The target was a phage tail assembly chaperone from Lentilactobacillus, possibly a single domain of it.

Target sequence: MAQVNISDFLAENVDSEPATEEVHFKRFKSPFIIKEITNDENDAIQKQATTRHFDKVTRQVVEQTDPAKYAELLVAKSVVQPDLNNAELQKSYGAIAKPTELLKKMLKFSEMNTLSTKVQELSGIGVGLDEVADDVKK

The site was largely helical, running along target residues Pro67 to Val75 and Phe109 to Gln120, with neighbouring loops contributing Lys104 and Ile125. The binder was an 82-residue minibinder that engaged it mainly through the first of three helices.

Starting binder: SRRRLSRFSIILAIYFLAFNAELLAESGASEEEFRRFFRSRSRAIRRAIRENGVEEAEVLEAFRVSRDSALRALDRYYGARR

Computed backbone of the complex, before any changes:
């Protein structure tokens, strides 16, 4: 007699807000805020980071993901605060319109490493590799 | 206590090897610092692959591609000085 109520699964009855997390850096008065990425966003990032070339030997198109490009797109897509598309912000760092390049200009290596670790945890449902964290901090 | 890392988390760590290598070089690290990072992170990833039972062809290939990308960065940023 108990029935699954399909209304429990309707889009309007499900919390669609992505999980978010604040990331605080001493150099900035306000925290960064990151969000988890959606499956659609991950698919788009995969496509953007994947190159295709024709292999003359096998006579097939080969797809290859550029790992650094994937990671940088993932981190940039995850940042919701600050707004990396804000024109005033972009101008202040040299009129850099690409979110990934802007972020690299804003953050020191240690800060980017911290941010990317938290992005990985939020979207990847895992923890970074603990034993190397100390090696990259300065 | 150790927690098991998911296959996806390990793939992300693999991809971030190349990303962080590029970032480290762009930030002005010495070749010695770069090589130390590369060796340390590669060891940690190799251990994670083994300990989490994901020695699969796709994972190992991703790891190879990421290491190759980091090594190309090494050559781009430091190779003209050798």
């Amino acid at each position: 007699m108990a029935q699954v109520n399909i209304s429990d699964f309707l889009a309007e009855n499900v919390d669609s807000e992505p999980a978010t997390e604040e990331v605080h850096f001493k150099r900035f008065k306000s925290p960064f805020i990151i969000k988890e990425i959606t499956n659609d966003e991950n698919d788009a990032i995969q496509k953007q980071a994947t190159t295709r070339h024709f292999d003359k030997v096998t006579r097939q198109v080969v797809e290859q993901t550029d790992p650094a490009k994937y990671a940088e797109l993932l981190v940039a897509k995850s940042v919701v605060q600050p707004d990396l598309n804000n024109a005033e912000l972009q101008k202040s760092y040299g009129a850099i319109a690409k979110p990934t390049e802007l972020l690299k200009k804003m953050l020191k290596f240690s800060e980017m490493n911290t941010l990317s670790t938290k992005v990985q945890e939020l979207s990847g449902i895992g923890v970074g590799l603990d034993e190397v964290a100390d090696d990259v901090k300065k | 206590s150790r927690r098991r890392l998911s296959r996806f988390s390990i793939i992300l760590a693999i991809y971030f090897l190349a990303f962080n290598a590029e970032l480290l070089a762009e930030s002005g690290a010495s070749e010695e610092e770069f090589r130390r990072f590369f060796r340390s992170r590669s060891r940690a990833i190799r251990r994670a692959i083994r300990e989490n039972g994901v020695e699969e062809a796709e994972v190992l290939e991703a790891f190879r591609v990421s290491r190759d990308s980091a090594l190309r960065a090494l050559d781009r940023y430091y190779g003209a000085r050798r």

All structures and binding effects here were model predictions, and experiments might show otherwise. Each variant was built on and compared with the parent, the best design up to that point. Mutations always refer to the binder.

## Variant 1

Introducing p.Phe8Leu, p.Leu12Ala, p.Leu24Glu and p.Glu26Pro sharply decreased predicted affinity. No reliable pose emerged. In the parent, Leu12 lay against target Tyr70 and Gln120, Leu24 against Phe109, and Glu26 paired with Lys104. Lost nonpolar surface, the lost charge pair or proline in a helix could each have contributed.

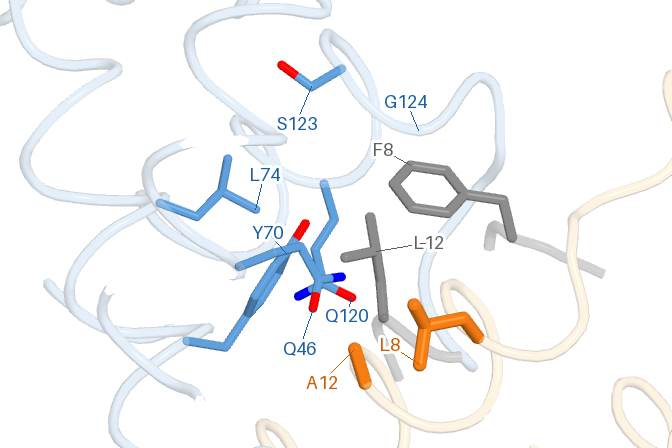
Mutations p.Leu12Ala and p.Phe8Leu, overlaid on the parent's pose near target Tyr70, Gln120 and Gly124, with old side chains gray, new ones orange and target residues blue. Throughout, dashed lines are the polar contacts of just the one model drawn; the text goes by what most predictions agree on, which may be fewer bonds.

## Variant 2

Together, p.Tyr15Gly and p.Glu26Trp were expected to leave the binder binding far less tightly. The model could not place it with confidence. Glycine removed the ring resting on target Pro67 and Tyr70 and may have destabilized helix 1, while tryptophan could not replace the salt bridge to Lys104.

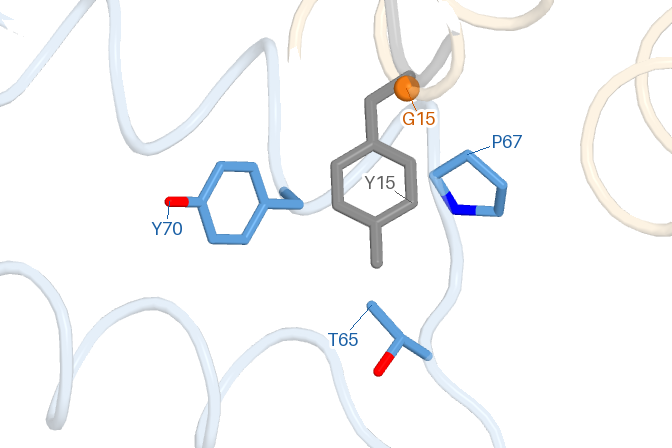
Mutation p.Tyr15Gly, overlaid on the parent's pose beside target Thr65, Pro67 and Tyr70.

## Variant 3

The binder was altered by p.Leu5Ile, p.Leu12Tyr, p.Tyr15Ile and p.Phe16Leu, and its predicted grip loosened greatly. The pose was again uncertain. Binder Phe16 had nestled among target Ala71, Leu74, Val75, Ser116 and Gln120, so reshaping it along with positions 12 and 15 probably spoiled the helix's fit.

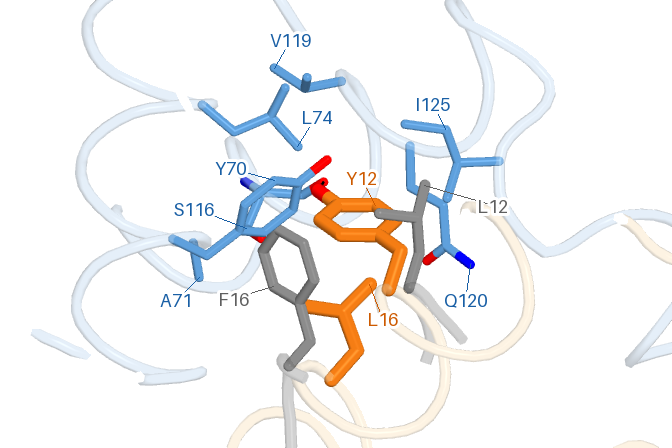
Mutations p.Leu12Tyr and p.Phe16Leu near target Tyr70, Ala71, Leu74 and Gln120.

## Variant 4

With p.Phe16Met and p.Arg41Ser, computed binding weakened. Binder Met16 retained target Ala71, Ser116 and Gln120 but lost Leu74 and Val75, and Ser41 gave up arginine's faint contacts, including Asn113. Either mutation could have been responsible.

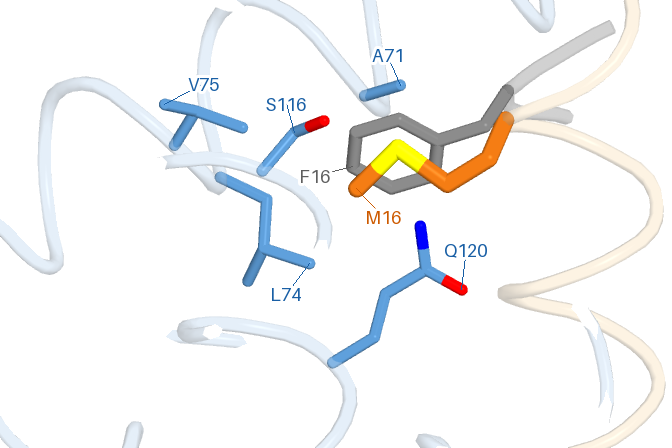
Mutation p.Phe16Met among target Ala71, Leu74, Val75, Ser116 and Gln120.

## Variant 5

Once p.Val54Leu and p.Arg67Leu were made, predicted recognition of the target continued essentially unaltered. Neither position, one in a loop and one in helix 3, engaged the target consistently before or after. The parent was retained.

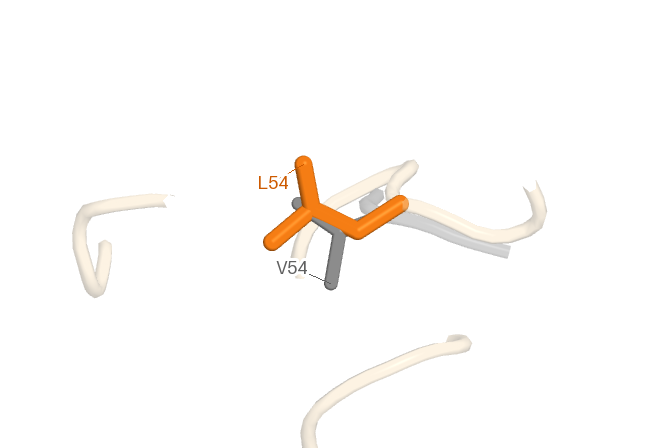
Mutation p.Val54Leu, with no target residue near enough to draw.

## Variant 6

With p.Leu12Ile, p.Glu33Ala, p.Ala44Ile and p.Ala48Gln installed, the model predicted an inferior binder. Binder Ile12 kept target Tyr70 but traded Gln120 for Ile125. In helix 2, position 44 moved from target Val132 to Glu131, a less natural partner for a nonpolar side chain. Positions 33 and 48 made little or no contact.

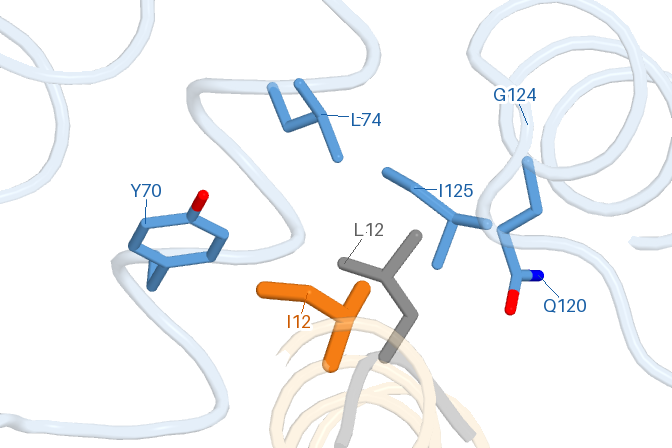
Mutation p.Leu12Ile near target Tyr70, Gln120 and Ile125.

## Variant 7

Introducing p.Ala18Gly and p.Leu24Ile greatly decreased modelled affinity. No dependable pose was found. Binder Ala18 had fitted against target Pro67 and Ala68, and Leu24 against Phe109. Both replacements favor helices less, so weaker helix 1 structure may have compounded any lost packing.

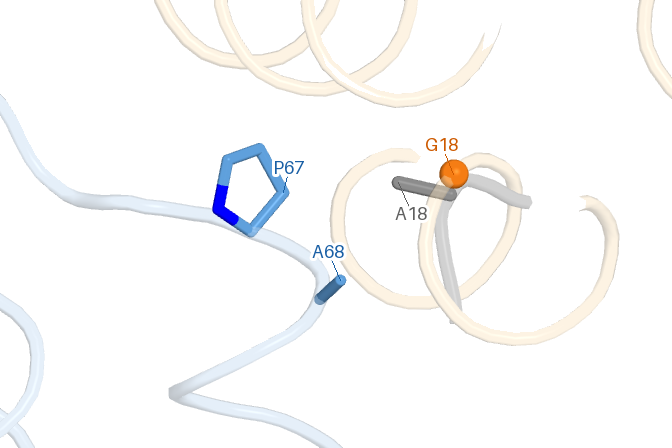
Mutation p.Ala18Gly, overlaid on the parent's pose beside target Pro67 and Ala68.

## Variant 8

On its own, p.Leu23Phe was predicted to leave the binder binding far more tightly. Like leucine, the ring lay against target Phe109 and Met112, but it also reached Lys104, suggesting that it filled this patch better. Binder Asn20 and Phe37 gained contact with target Phe109, and binder Arg3 with Val127. This variant became the parent.

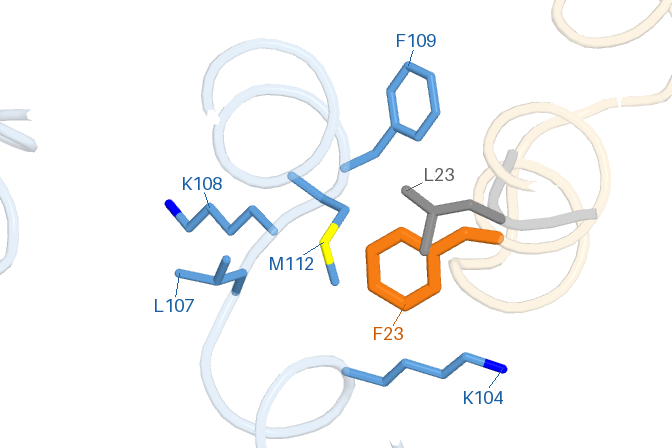
Mutation p.Leu23Phe beside target Lys104, Phe109 and Met112.

## Variant 9

The binder was altered by p.Arg3Lys, p.Leu12Gly, p.Phe23Ile and p.Arg47Ala, and its computed grip loosened substantially. Binder Ile23 kept the ring's partners, but binder Asn20 and Phe37 lost target Phe109. Gly12 abandoned target Tyr70, Leu74 and Gln120, and Lys3 lost Val127. Thinner packing at both ends of helix 1 was a plausible cause.

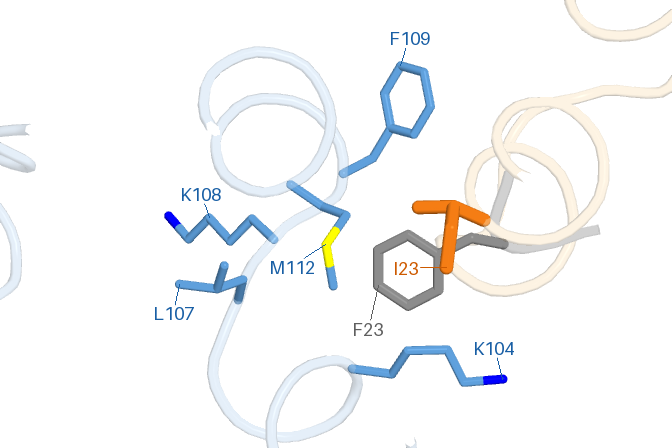
Mutation p.Phe23Ile beside target Lys104, Phe109 and Met112.

## Variant 10

With p.Tyr15Trp alone, predicted binding weakened greatly. Tryptophan still met target Pro67 and Tyr70 but lost Thr65, and binder Arg3 lost Val127. The broader ring may have fitted poorly, although these modest contact changes did not explain so large a drop.

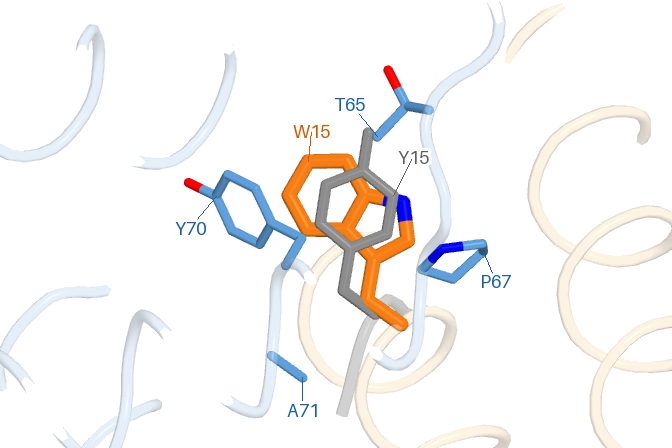
Mutation p.Tyr15Trp beside target Thr65, Pro67 and Tyr70.

## Variant 11

Once p.Phe8Leu, p.Ala13Val, p.Phe19Tyr and p.Phe37Tyr were made, modelled recognition deteriorated sharply. Binder Leu8 lost target Gly124, and Tyr19 exchanged Lys104 for Ala68, while positions 13 and 37 kept their partners. Placing hydroxyls near nonpolar target Met112 and Phe109 may have been costly, but no mutation was isolated.

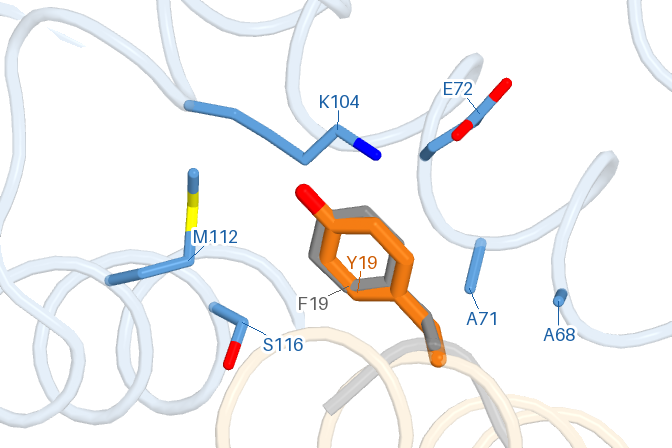
Mutation p.Phe19Tyr near target Ala68, Ala71, Glu72, Lys104 and Met112.

## Variant 12

With p.Phe8Arg and p.Ser9Ala installed, the model predicted a superior binder. Binder Arg8 stayed against target Gly124 and added a hydrogen bond to the Ser123 backbone, which phenylalanine's ring could not make. Ala9 only grazed target Ile125, replacing serine's faint contacts, but may have steadied the helix. Both mutations were carried forward.

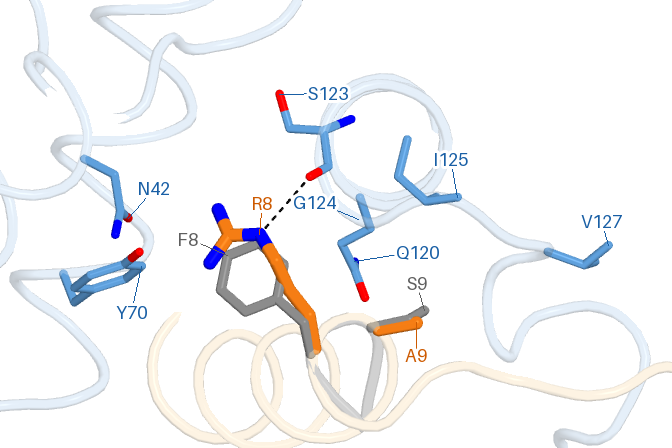
Mutations p.Phe8Arg and p.Ser9Ala near target Ser123, Gly124 and Ile125.

## Variant 13

Introducing p.Ala13Lys, p.Tyr15Arg, p.Phe16Met and p.Asn20Leu increased predicted affinity. Binder Arg15 preserved the packing on target Pro67 and Tyr70 and added a hydrogen bond to Gln46. Leu20 gave up a hydrogen bond to target Asn113 but packed against it, Phe109 and Met112, suiting that largely nonpolar patch.

Binder Met16 lost target Ala71 and Leu74, and Lys13 lost Leu129, so some mutations may merely have been tolerated. All four passed into the new parent.

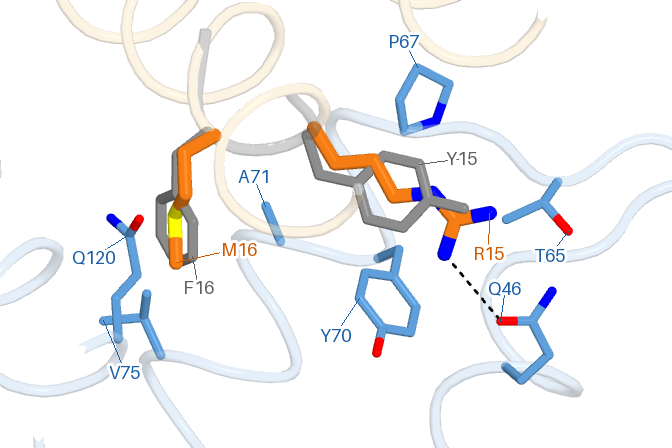
Mutations p.Phe16Met and p.Tyr15Arg near target Gln46, Pro67, Tyr70, Val75 and Gln120.

## Variant 14

Together, p.Arg15Tyr, p.Phe23Leu, p.Ser66Ala and p.Ser69His were expected to leave the binder binding less tightly. The two reversions removed the hydrogen bond to target Gln46 and the contact with Lys108, respectively, and were plausible causes. In helix 3, Ala66 drew back from target Pro67, while His69 kept it and added Ala68.

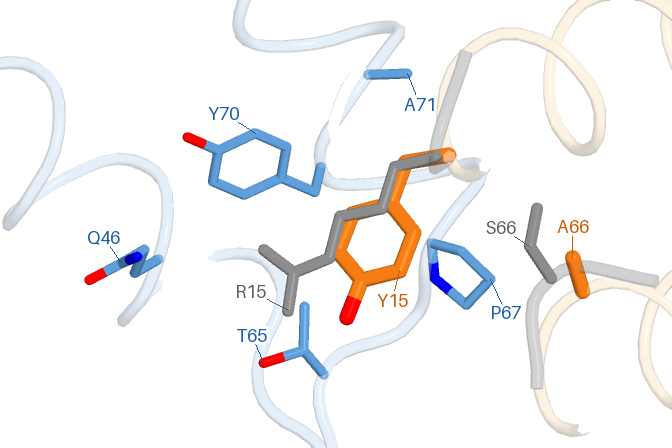
Mutations p.Arg15Tyr and p.Ser66Ala near target Gln46, Pro67 and Tyr70.

## Variant 15

The binder was altered by p.Ser66Ala alone, and its predicted grip stayed about as it was. Alanine only brushed target Pro67, so serine's closer contact seemed dispensable. This pointed to the other mutations as the source of variant 14's decline. The parent remained unchanged.

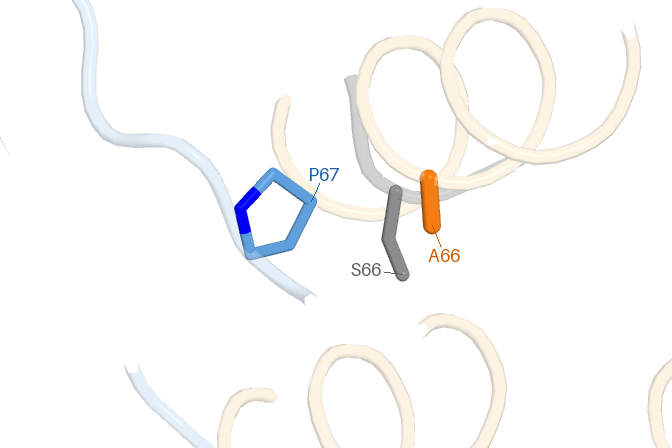
Mutation p.Ser66Ala beside target Pro67.

## Variant 16

With p.Arg3His, p.Lys13Arg, p.Leu20Tyr and p.Ser69Tyr, computed binding weakened greatly. Binder Tyr20 formed hydrogen bonds to target Asn113 and Gln120 but lost Met112, and Tyr69 added Ala68. Positions 3 and 13 stayed peripheral. The pose shifted and binder Phe19 lost target Ala68, suggesting that the bulky rings displaced the binder.

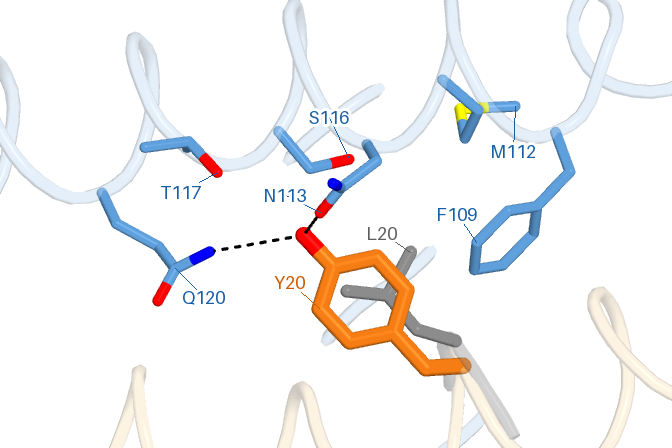
Mutation p.Leu20Tyr near target Phe109, Met112, Asn113 and Gln120.

## Variant 17

Once p.Arg8His, p.Ala9Gln, p.Leu12Phe and p.Ser66Phe were made, predicted recognition deteriorated sharply. Binder Phe12 spread onto target Tyr70 and Leu74, but both it and Gln9 lost Ile125. His8 met target Glu131, whereas Arg8 had only faint contacts in this parent, and Phe66 left Pro67. The pose moved, perhaps through crowding, and binder Arg41 lost its hydrogen bond to target Asn113.

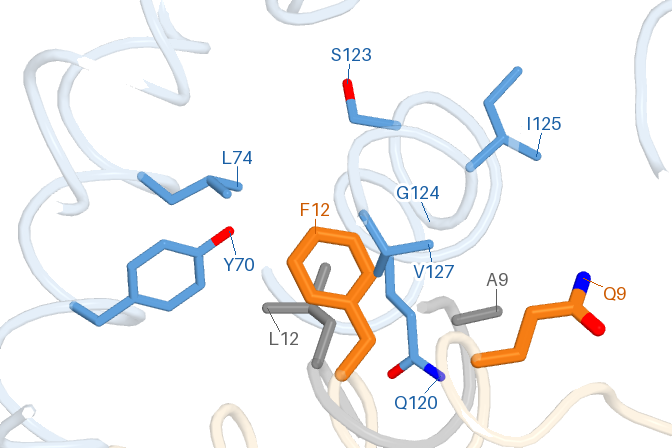
Mutations p.Leu12Phe and p.Ala9Gln near target Tyr70, Leu74, Gln120 and Ile125.

## The final design

Variant 13 was the best overall, with a confidently modelled interface and far better predicted binding than the start. It carried p.Phe8Arg, p.Ser9Ala, p.Ala13Lys, p.Tyr15Arg, p.Phe16Met, p.Asn20Leu and p.Leu23Phe.

Final binder: SRRRLSRRAIILKIRMLAFLAEFLAESGASEEEFRRFFRSRSRAIRRAIRENGVEEAEVLEAFRVSRDSALRALDRYYGARR

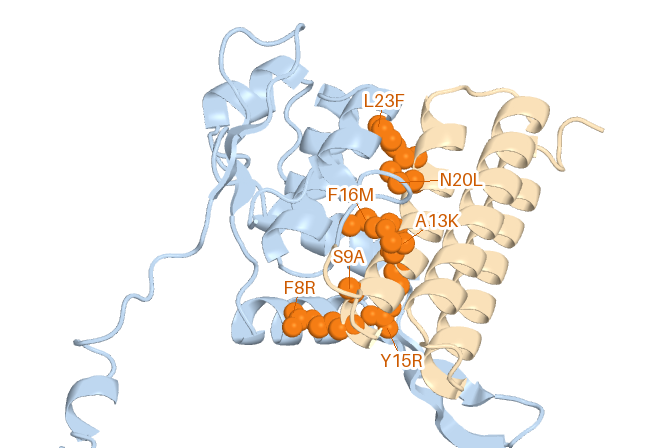
The final complex, with the target pale blue, the binder pale orange and side chains differing from the start as orange spheres.

The predictions favored nonpolar coverage of target Phe109 and Met112. Phenylalanine at binder position 23 gave the only gain traced to a single mutation, and Phe19, Leu20, Leu24 and Phe37 completed the cluster. At binder position 15, arginine offered both packing on target Pro67 and Tyr70 and a hydrogen bond to Gln46, whereas tryptophan was strongly disfavored.

On weaker evidence from combined mutations, the predictions favored small alanines at binder positions 9 and 18, leucine at 12, and methionine or phenylalanine at 16. They also favored keeping binder Glu26 opposite target Lys104 and binder Arg41 near target Asn113. Glycine or proline in helix 1, and aromatic rings at 12 or 20, appeared only in variants predicted to bind far worse, even where those rings made new contacts.